# Reshaping a nanobody against a stress-response A/B barrel protein

The target is a stress-response A/B barrel domain-containing protein from Rhodobacterales, and the binder is a 119-residue nanobody.

Target sequence: MLRHIVLISFKAEATAAQRDAWRVAVTDMCETSSEVLSFTLGDNIGRGPNHQDSALVADFRDVAAFRRYIASAAHLEYVENHARHVVETIAAIQHEH

Starting nanobody: EVQLVESGGGLVQPGGSLTLSCAASGSIDDDYIMAWYRQAPGKKRELVAGIIDESNTHYMDSVKGRFTISRDNAKNSVYLQMNSLRAEDTAVYYCAAYDIYTASFDNYWGQGTLVTVSS

Folding the sequences together gives this model.
């Protein structure tokens, strides 16, 4: 099983409404994808200087499943309509578990 | 630092065919999503087709069965075969590359190539 972990920071100019729309879009994308076995999305509640704004943890069957998810219409539309305009930076790691 | 250059656009009759080509100046591999977007006057840019590899392709509904995206990593090139063209396919077509491991969601973009479908 492949676990994909993403930490993001929002653009300074992203409004609260845009951030909320981003959360809805990520959740909807993950819930409707047949490749996403399970996921969590949460906002940072910590106060550390290295703490990012939000985290997604998503599980996939394998790398091939992740690549189908990344290439999917839903993911590409998510990027074009939301992430490109809202996300400043991303850090990611994938591991087997 | 991928630079993308599109070619193959032009004027074509409804029902005709065109092949668009996109040459990349940097090495592209399976960690890039390569895509074609289009933008008609007064409309939002829209995703037409995307490809990671031969088994991972996507098409917008209105072009399924008419358009085929392909890539040749040895030639650093991406193609869009457009068949059965319609007036509504008239747009500037852009090649794009998205590195799935980038620290941002920015695409590399080409300059665009105009496709006009007119009787």

The structures here are model-generated, and every effect on binding is predicted from them rather than measured. Residues are numbered sequentially along each chain, without an antibody numbering scheme.

The site is mostly helical, with a strand alongside. Target Ile70, Ala71, Leu76, Val79, Ala83, Val87 and Ile90 offer nonpolar surface, while Arg67, Arg68, Glu80 and Arg84 supply charge. At the start, the nanobody's CDR1 and CDR2 loops gather around target Arg67, its framework meets Leu76 and Glu80, and CDR3 reaches the strand at Ile90. Each mutant is made from the running best, initially the starting design.

## CDR3 and the nonpolar surface

Predicted binding strength for the D53G+F105Y mutant is lower than for the running best. Binder Asp53, in CDR2, has no consistent partner beforehand, whereas Phe105, in CDR3, nestles among target Val79, Ala83, Val87 and Ile90. A tyrosine hydroxyl may be unwelcome in those nonpolar surroundings, but the mutant cannot be placed reliably, and either replacement could be responsible.

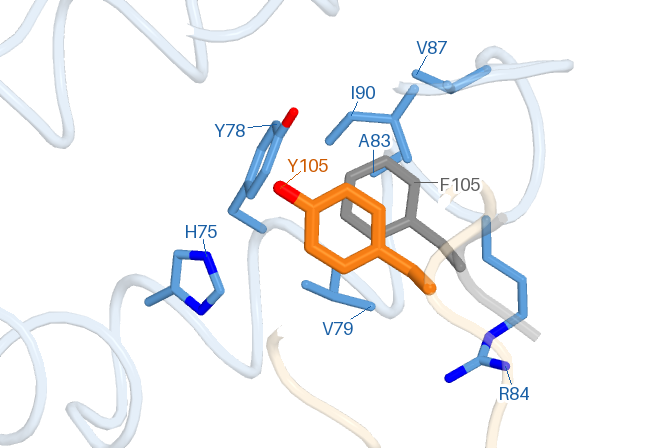
F105Y near target Val79, Ala83, Val87 and Ile90, with the old side chain in gray, the new one in orange and target residues in blue. Dashes in these pictures mark polar contacts in a single prediction; some don't hold up in repeat predictions, and the text doesn't count them.

After I100W+A103G, the binder is expected to lose affinity relative to the running best. In CDR3, Ile100 rests against target Ile70, and Ala103 forms a backbone-to-backbone hydrogen bond with target Ile90. Tryptophan might crowd its neighbours and glycine might loosen the loop, though the modelled complex is too uncertain to show either.

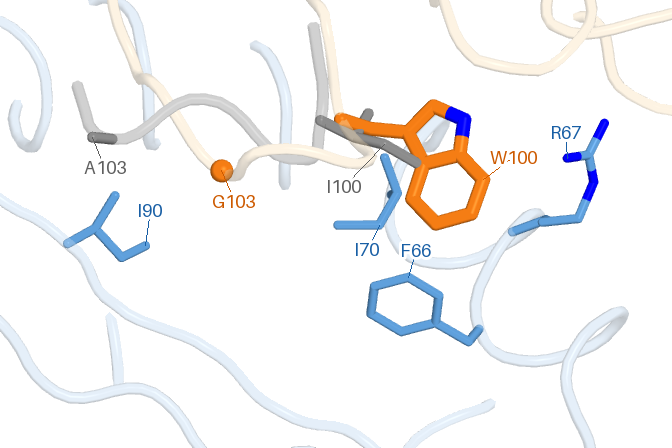
I100W+A103G with target Phe66, Arg67, Ile70 and Ile90.

Relative to the running best, I100V makes the predicted interaction weaker. Valine keeps isoleucine's branching but is a carbon shorter, so it may reach target Ile70 less well. That remains an inference, since no dependable binding arrangement emerges.

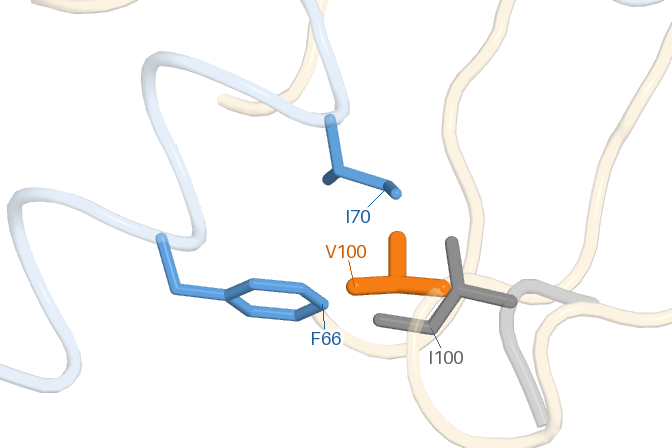
I100V beside target Phe66 and Ile70.

## CDR2 beside target Arg67 and Ala71

In silico, the I52L mutant's affinity improves over the running best, and the replacement is carried forward. Leucine at this CDR2 position meets target Arg67 and Ala71, just as isoleucine does. Elsewhere, binder Ile33 trades target Ile70 for Ala71, and binder Tyr101 picks up target Phe66. Moving the branch point outward may let the same nonpolar volume settle more comfortably against the helix.

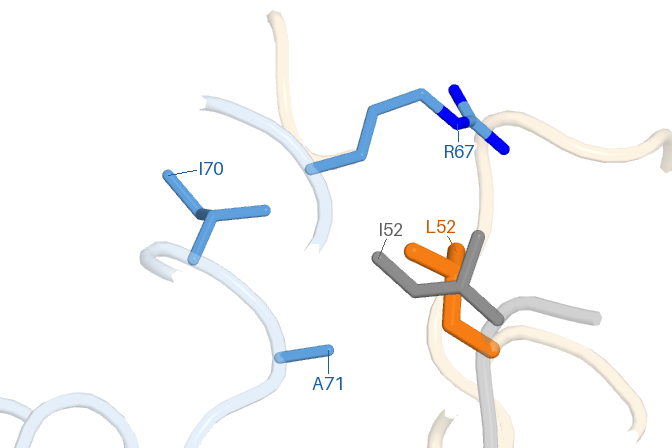
I52L with target Arg67, Ile70 and Ala71.

The L52F+S104R mutant, built from the running best, is predicted to be a far weaker binder. Binder Phe52 still touches target Arg67 and Ala71. In CDR3, Ser104 only grazes target Glu88 and Ile90, and arginine finds no lasting partner despite the nearby glutamate. Some packing appears elsewhere while binder Tyr101 leaves target Phe66, so the contacts do not readily explain so large a loss.

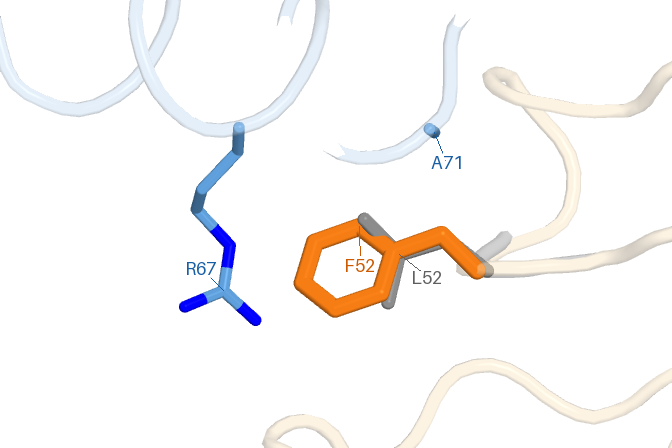
L52F against target Arg67 and Ala71.

Computed binding strength for L52R+D53Y is far lower than for the running best. Binder Leu52 lies against target Arg67, which Asp53 just brushes. Adding a positive charge and removing a negative one beside that arginine plausibly causes repulsion, although the mutant's position on the target is unresolved.

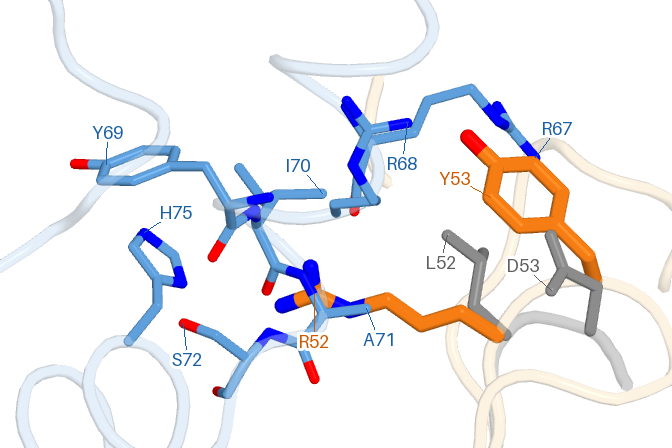
L52R+D53Y laid onto the earlier design's pose, near target Arg67, Arg68 and Ala71.

## The surface from target Leu76 to Ile90

After A103P+F105L, the binder is expected to show a large gain in affinity, and this mutant becomes the running best. Binder Pro103, which has no backbone NH, gives up alanine's hydrogen bond to target Ile90 and leans on Val79. Binder Leu105 lies along target Thr89 and Ile90, dropping phenylalanine's contacts with Val79, Ala83 and Val87 and its backbone hydrogen bond to Arg84.

Further away, binder Asp53 gains a salt bridge to target Arg67, binder Tyr98 meets target Leu76, and framework Leu47 reaches target Ala73. A stiffer, less bulky CDR3 may seat the whole nanobody better, but the credit belongs to the pair.

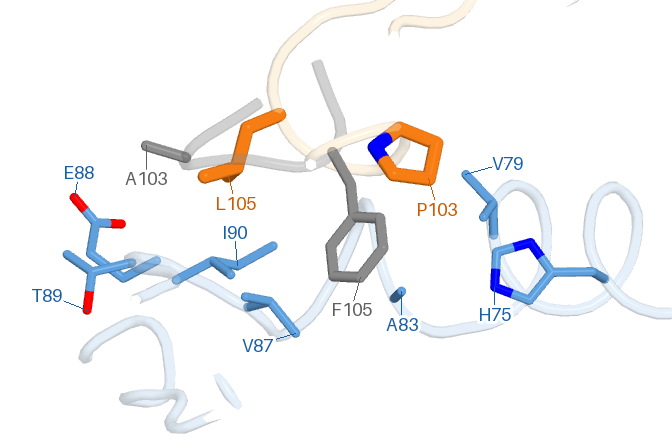
A103P+F105L with target Val79, Ala83, Thr89 and Ile90.

Relative to the running best, P103K+N107W makes the modelled interaction far weaker. Binder Lys103 recovers the backbone bond to target Ile90 in place of proline's contact with Val79. Further along CDR3, Trp107 exchanges asparagine's hydrogen bond to target Arg84 for contact with Leu76, while binder Tyr98 loses its hold on target Leu76 and Glu80. The restored backbone bond apparently cannot offset these losses.

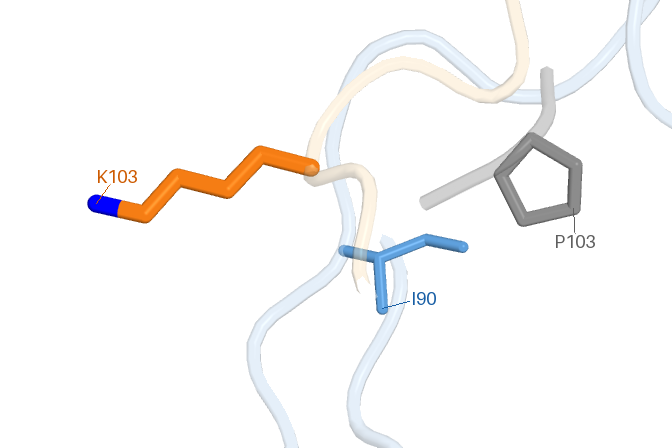
P103K beside target Ile90, with the old binder laid onto the new pose.

In silico, the I33D+Y98R mutant's affinity declines sharply relative to the running best. Ile33, in CDR1, covers target Ile70, Ala71 and Leu76, a nonpolar patch that aspartate fails to engage. Tyr98, in CDR3, lies across target Leu76, Val79 and Glu80 and hydrogen-bonds to the glutamate, whereas arginine ends up near the like charge of target Arg84. The nanobody also shifts on the target, and both new charges look poorly matched to their surroundings.

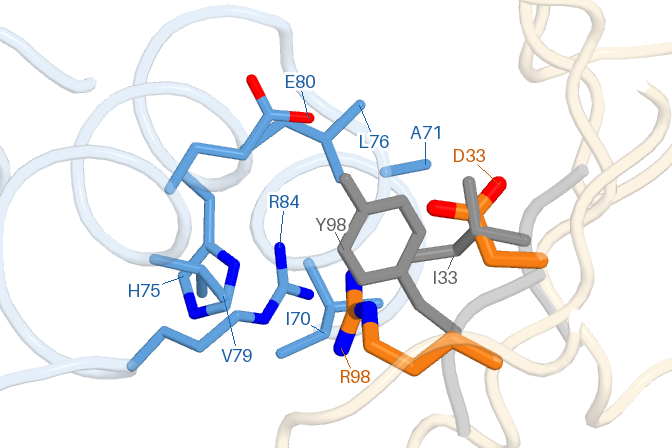
I33D+Y98R with target Ile70, Ala71, Leu76, Glu80 and Arg84.

Built from the running best, the Y98F+P103A mutant is predicted to bind far more weakly. Binder Phe98 retains target Leu76 and Val79 but, lacking the hydroxyl, loses Glu80. Binder Ala103 only skims target Val79, and the links from binder Thr102 to target Ile90 and binder Asn107 to target Arg84 disappear. Both the hydroxyl and proline's rigidity may matter, and this pair cannot separate them.

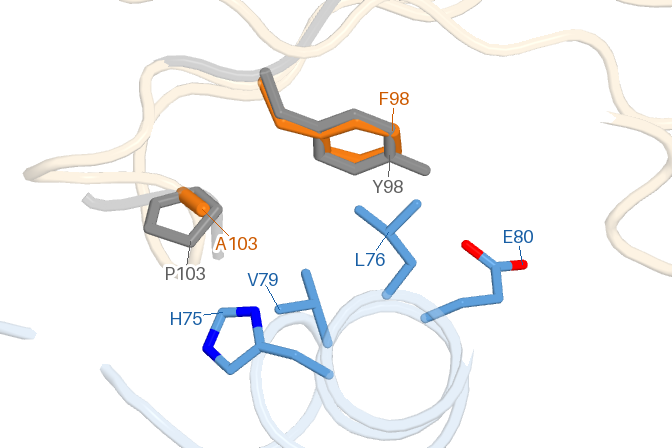
Y98F+P103A with target His75, Leu76, Val79 and Glu80.

## Around the target's arginines

Predicted binding strength for D30E+N107W is far lower than for the running best. In CDR1, Glu30 preserves aspartate's backbone hydrogen bond to target Arg67. Binder Trp107 again forfeits the bond to target Arg84 and settles on Leu76, which binder Tyr98 vacates. Binder Tyr37 also loses target Glu80, and binder His58 its hydrogen bond to the target Ala71 backbone. Tryptophan is the likelier cause, though it is not tested alone.

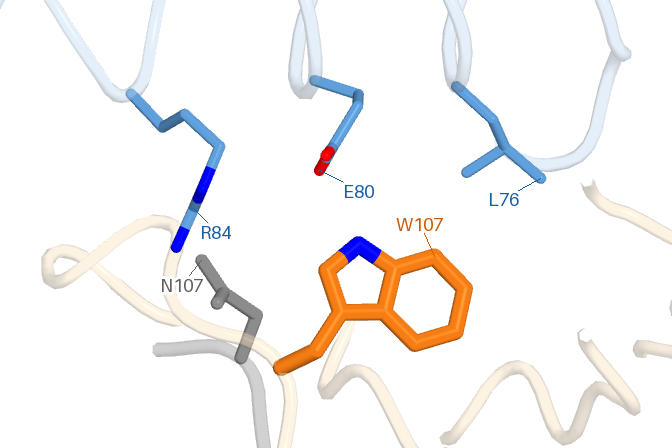
N107W among target Leu76, Glu80 and Arg84.

After D53G+N56L, the binder is expected to show roughly the same affinity as the running best, and neither replacement is kept. In CDR2, glycine removes the salt bridge to target Arg67, while Leu56 extends asparagine's contact with target Arg68 to include Arg67. Binder Pro103 also gains target His75. Added packing may balance the lost charge pair, or both effects may be small.

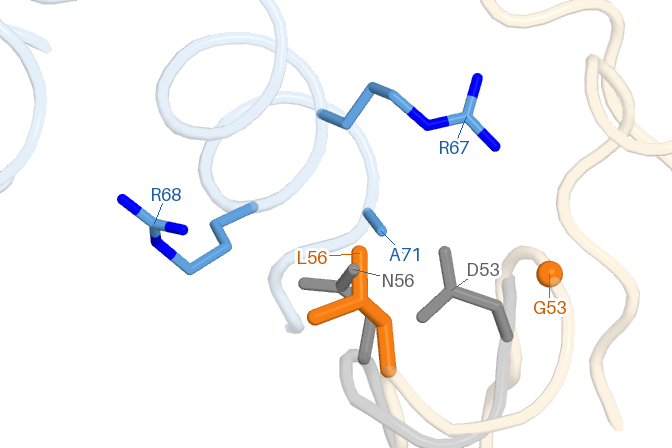
D53G+N56L with target Arg67, Arg68 and Ala71.

Relative to the running best, L52T+Y101F makes the computed interaction weaker. The shorter, more polar binder Thr52 loses target Arg67 and scarcely reaches Ala71, and the neighbouring Asp53 salt bridge goes too. In CDR3, Phe101 does not maintain tyrosine's contact with target Phe66. Poorer coverage of this end of the helix is a plausible reason, despite new contacts elsewhere in CDR3.

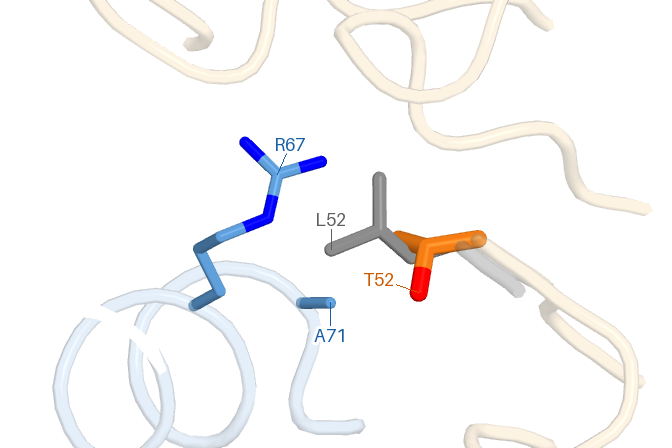
L52T beside target Arg67 and Ala71.

## CDR3 and its neighbouring loops

In silico, the T102L+N107W mutant's affinity falls far below that of the running best. In CDR3, Thr102 touches target Ile90, but the larger leucine finds no stable contact. Binder Trp107 now spreads over target Val79, Glu80 and Arg84 without asparagine's hydrogen bond, while binder Tyr98 loses target Val79 and its bond to Glu80. Every mutant carrying Trp107 disturbs Tyr98, suggesting that the rings compete for space.

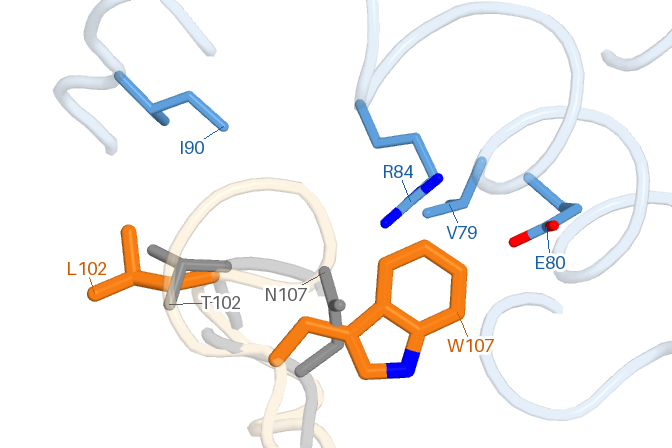
T102L+N107W with target Val79, Glu80, Arg84 and Ile90.

The N56I+S104T mutant, built from the running best, is predicted to be the stronger binder, and both replacements are carried forward. Binder Ile56 contacts target Arg67 as well as Arg68, perhaps using their hydrocarbon stems. Binder Thr104, a methyl group larger than serine, reaches target Val87 and Ile90 in addition to Ala83. Binder Pro103 moves from target Val79 to Ile70, while binder Tyr98 and Tyr101 release target Val79 and Phe66, respectively. The wider packing seems to outweigh these losses, though each replacement's share is unknown.

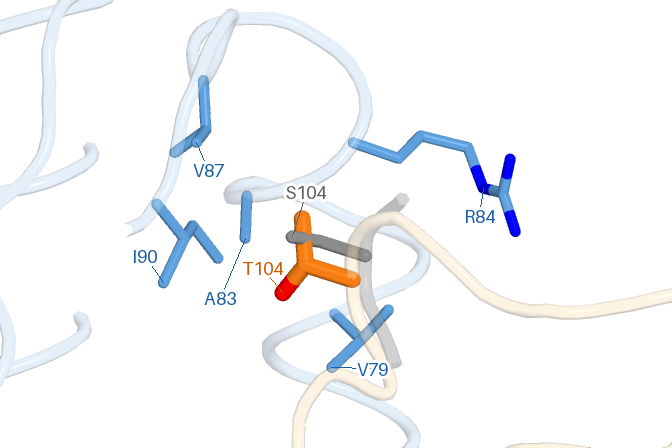
S104T with target Ala83, Val87 and Ile90.

Modelled binding strength for I33V+Y98R is far lower than for the running best. Binder Val33 keeps target Leu76 but no longer reaches Ile70 or Ala71. Binder Arg98 touches target Val79, losing tyrosine's contacts with Leu76 and Glu80 and forming no salt bridge to replace the hydrogen bond. An opposite charge nearby does not guarantee a pairing, and the loss probably reflects thinner contact across the middle of the site.

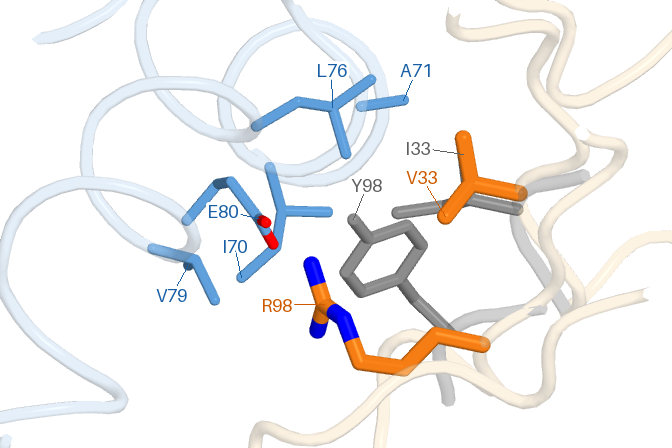
I33V+Y98R with target Ile70, Ala71, Leu76, Val79 and Glu80.

## The whole interface

The best design overall carries I52L+N56I+A103P+S104T+F105L. Its interface is modelled with confidence, and it is predicted to bind far more strongly than the starting nanobody.

Final nanobody: EVQLVESGGGLVQPGGSLTLSCAASGSIDDDYIMAWYRQAPGKKRELVAGILDESITHYMDSVKGRFTISRDNAKNSVYLQMNSLRAEDTAVYYCAAYDIYTPTLDNYWGQGTLVTVSS

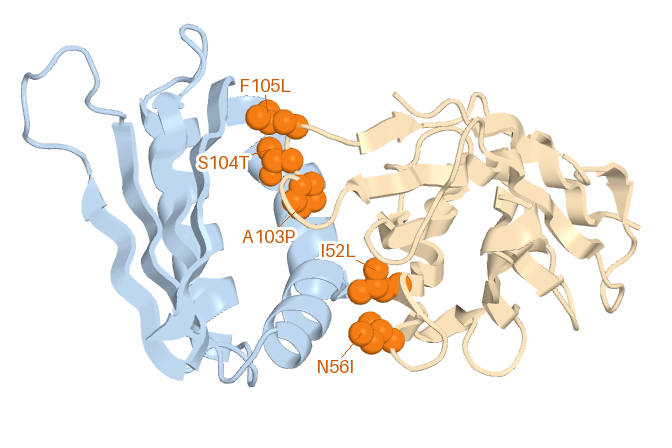
The final complex, with the target in pale blue, the binder in pale orange and side chains that differ from the start as orange spheres.

Around target Arg67, Ile70 and Ala71, the predictions favor medium-sized aliphatic side chains: binder Ile33, Leu52, Ile56 and Ile100. Binder Asp31 and Asp53 complement the arginine's charge. In CDR3 they favor Pro103 followed by compact Thr104 and Leu105, the latter two covering the target surface from Ala83 to Ile90. Between these regions they favor hydrogen-bonding side chains, with binder Tyr98 meeting target Glu80 and binder Asn107 meeting target Arg84.

The predictions disfavor mutants that put charge at binder positions 33, 52 or 98, shorten Ile33 or Ile100, remove the Tyr98 hydroxyl, or place large aromatic rings at 52, 100 or 107. Only I52L and I100V are tested alone, so the other preferences rest on paired replacements and modelled contacts. Overall, the predictions favor closely fitting nonpolar side chains that leave the bonds to target Arg67, Glu80 and Arg84 in place.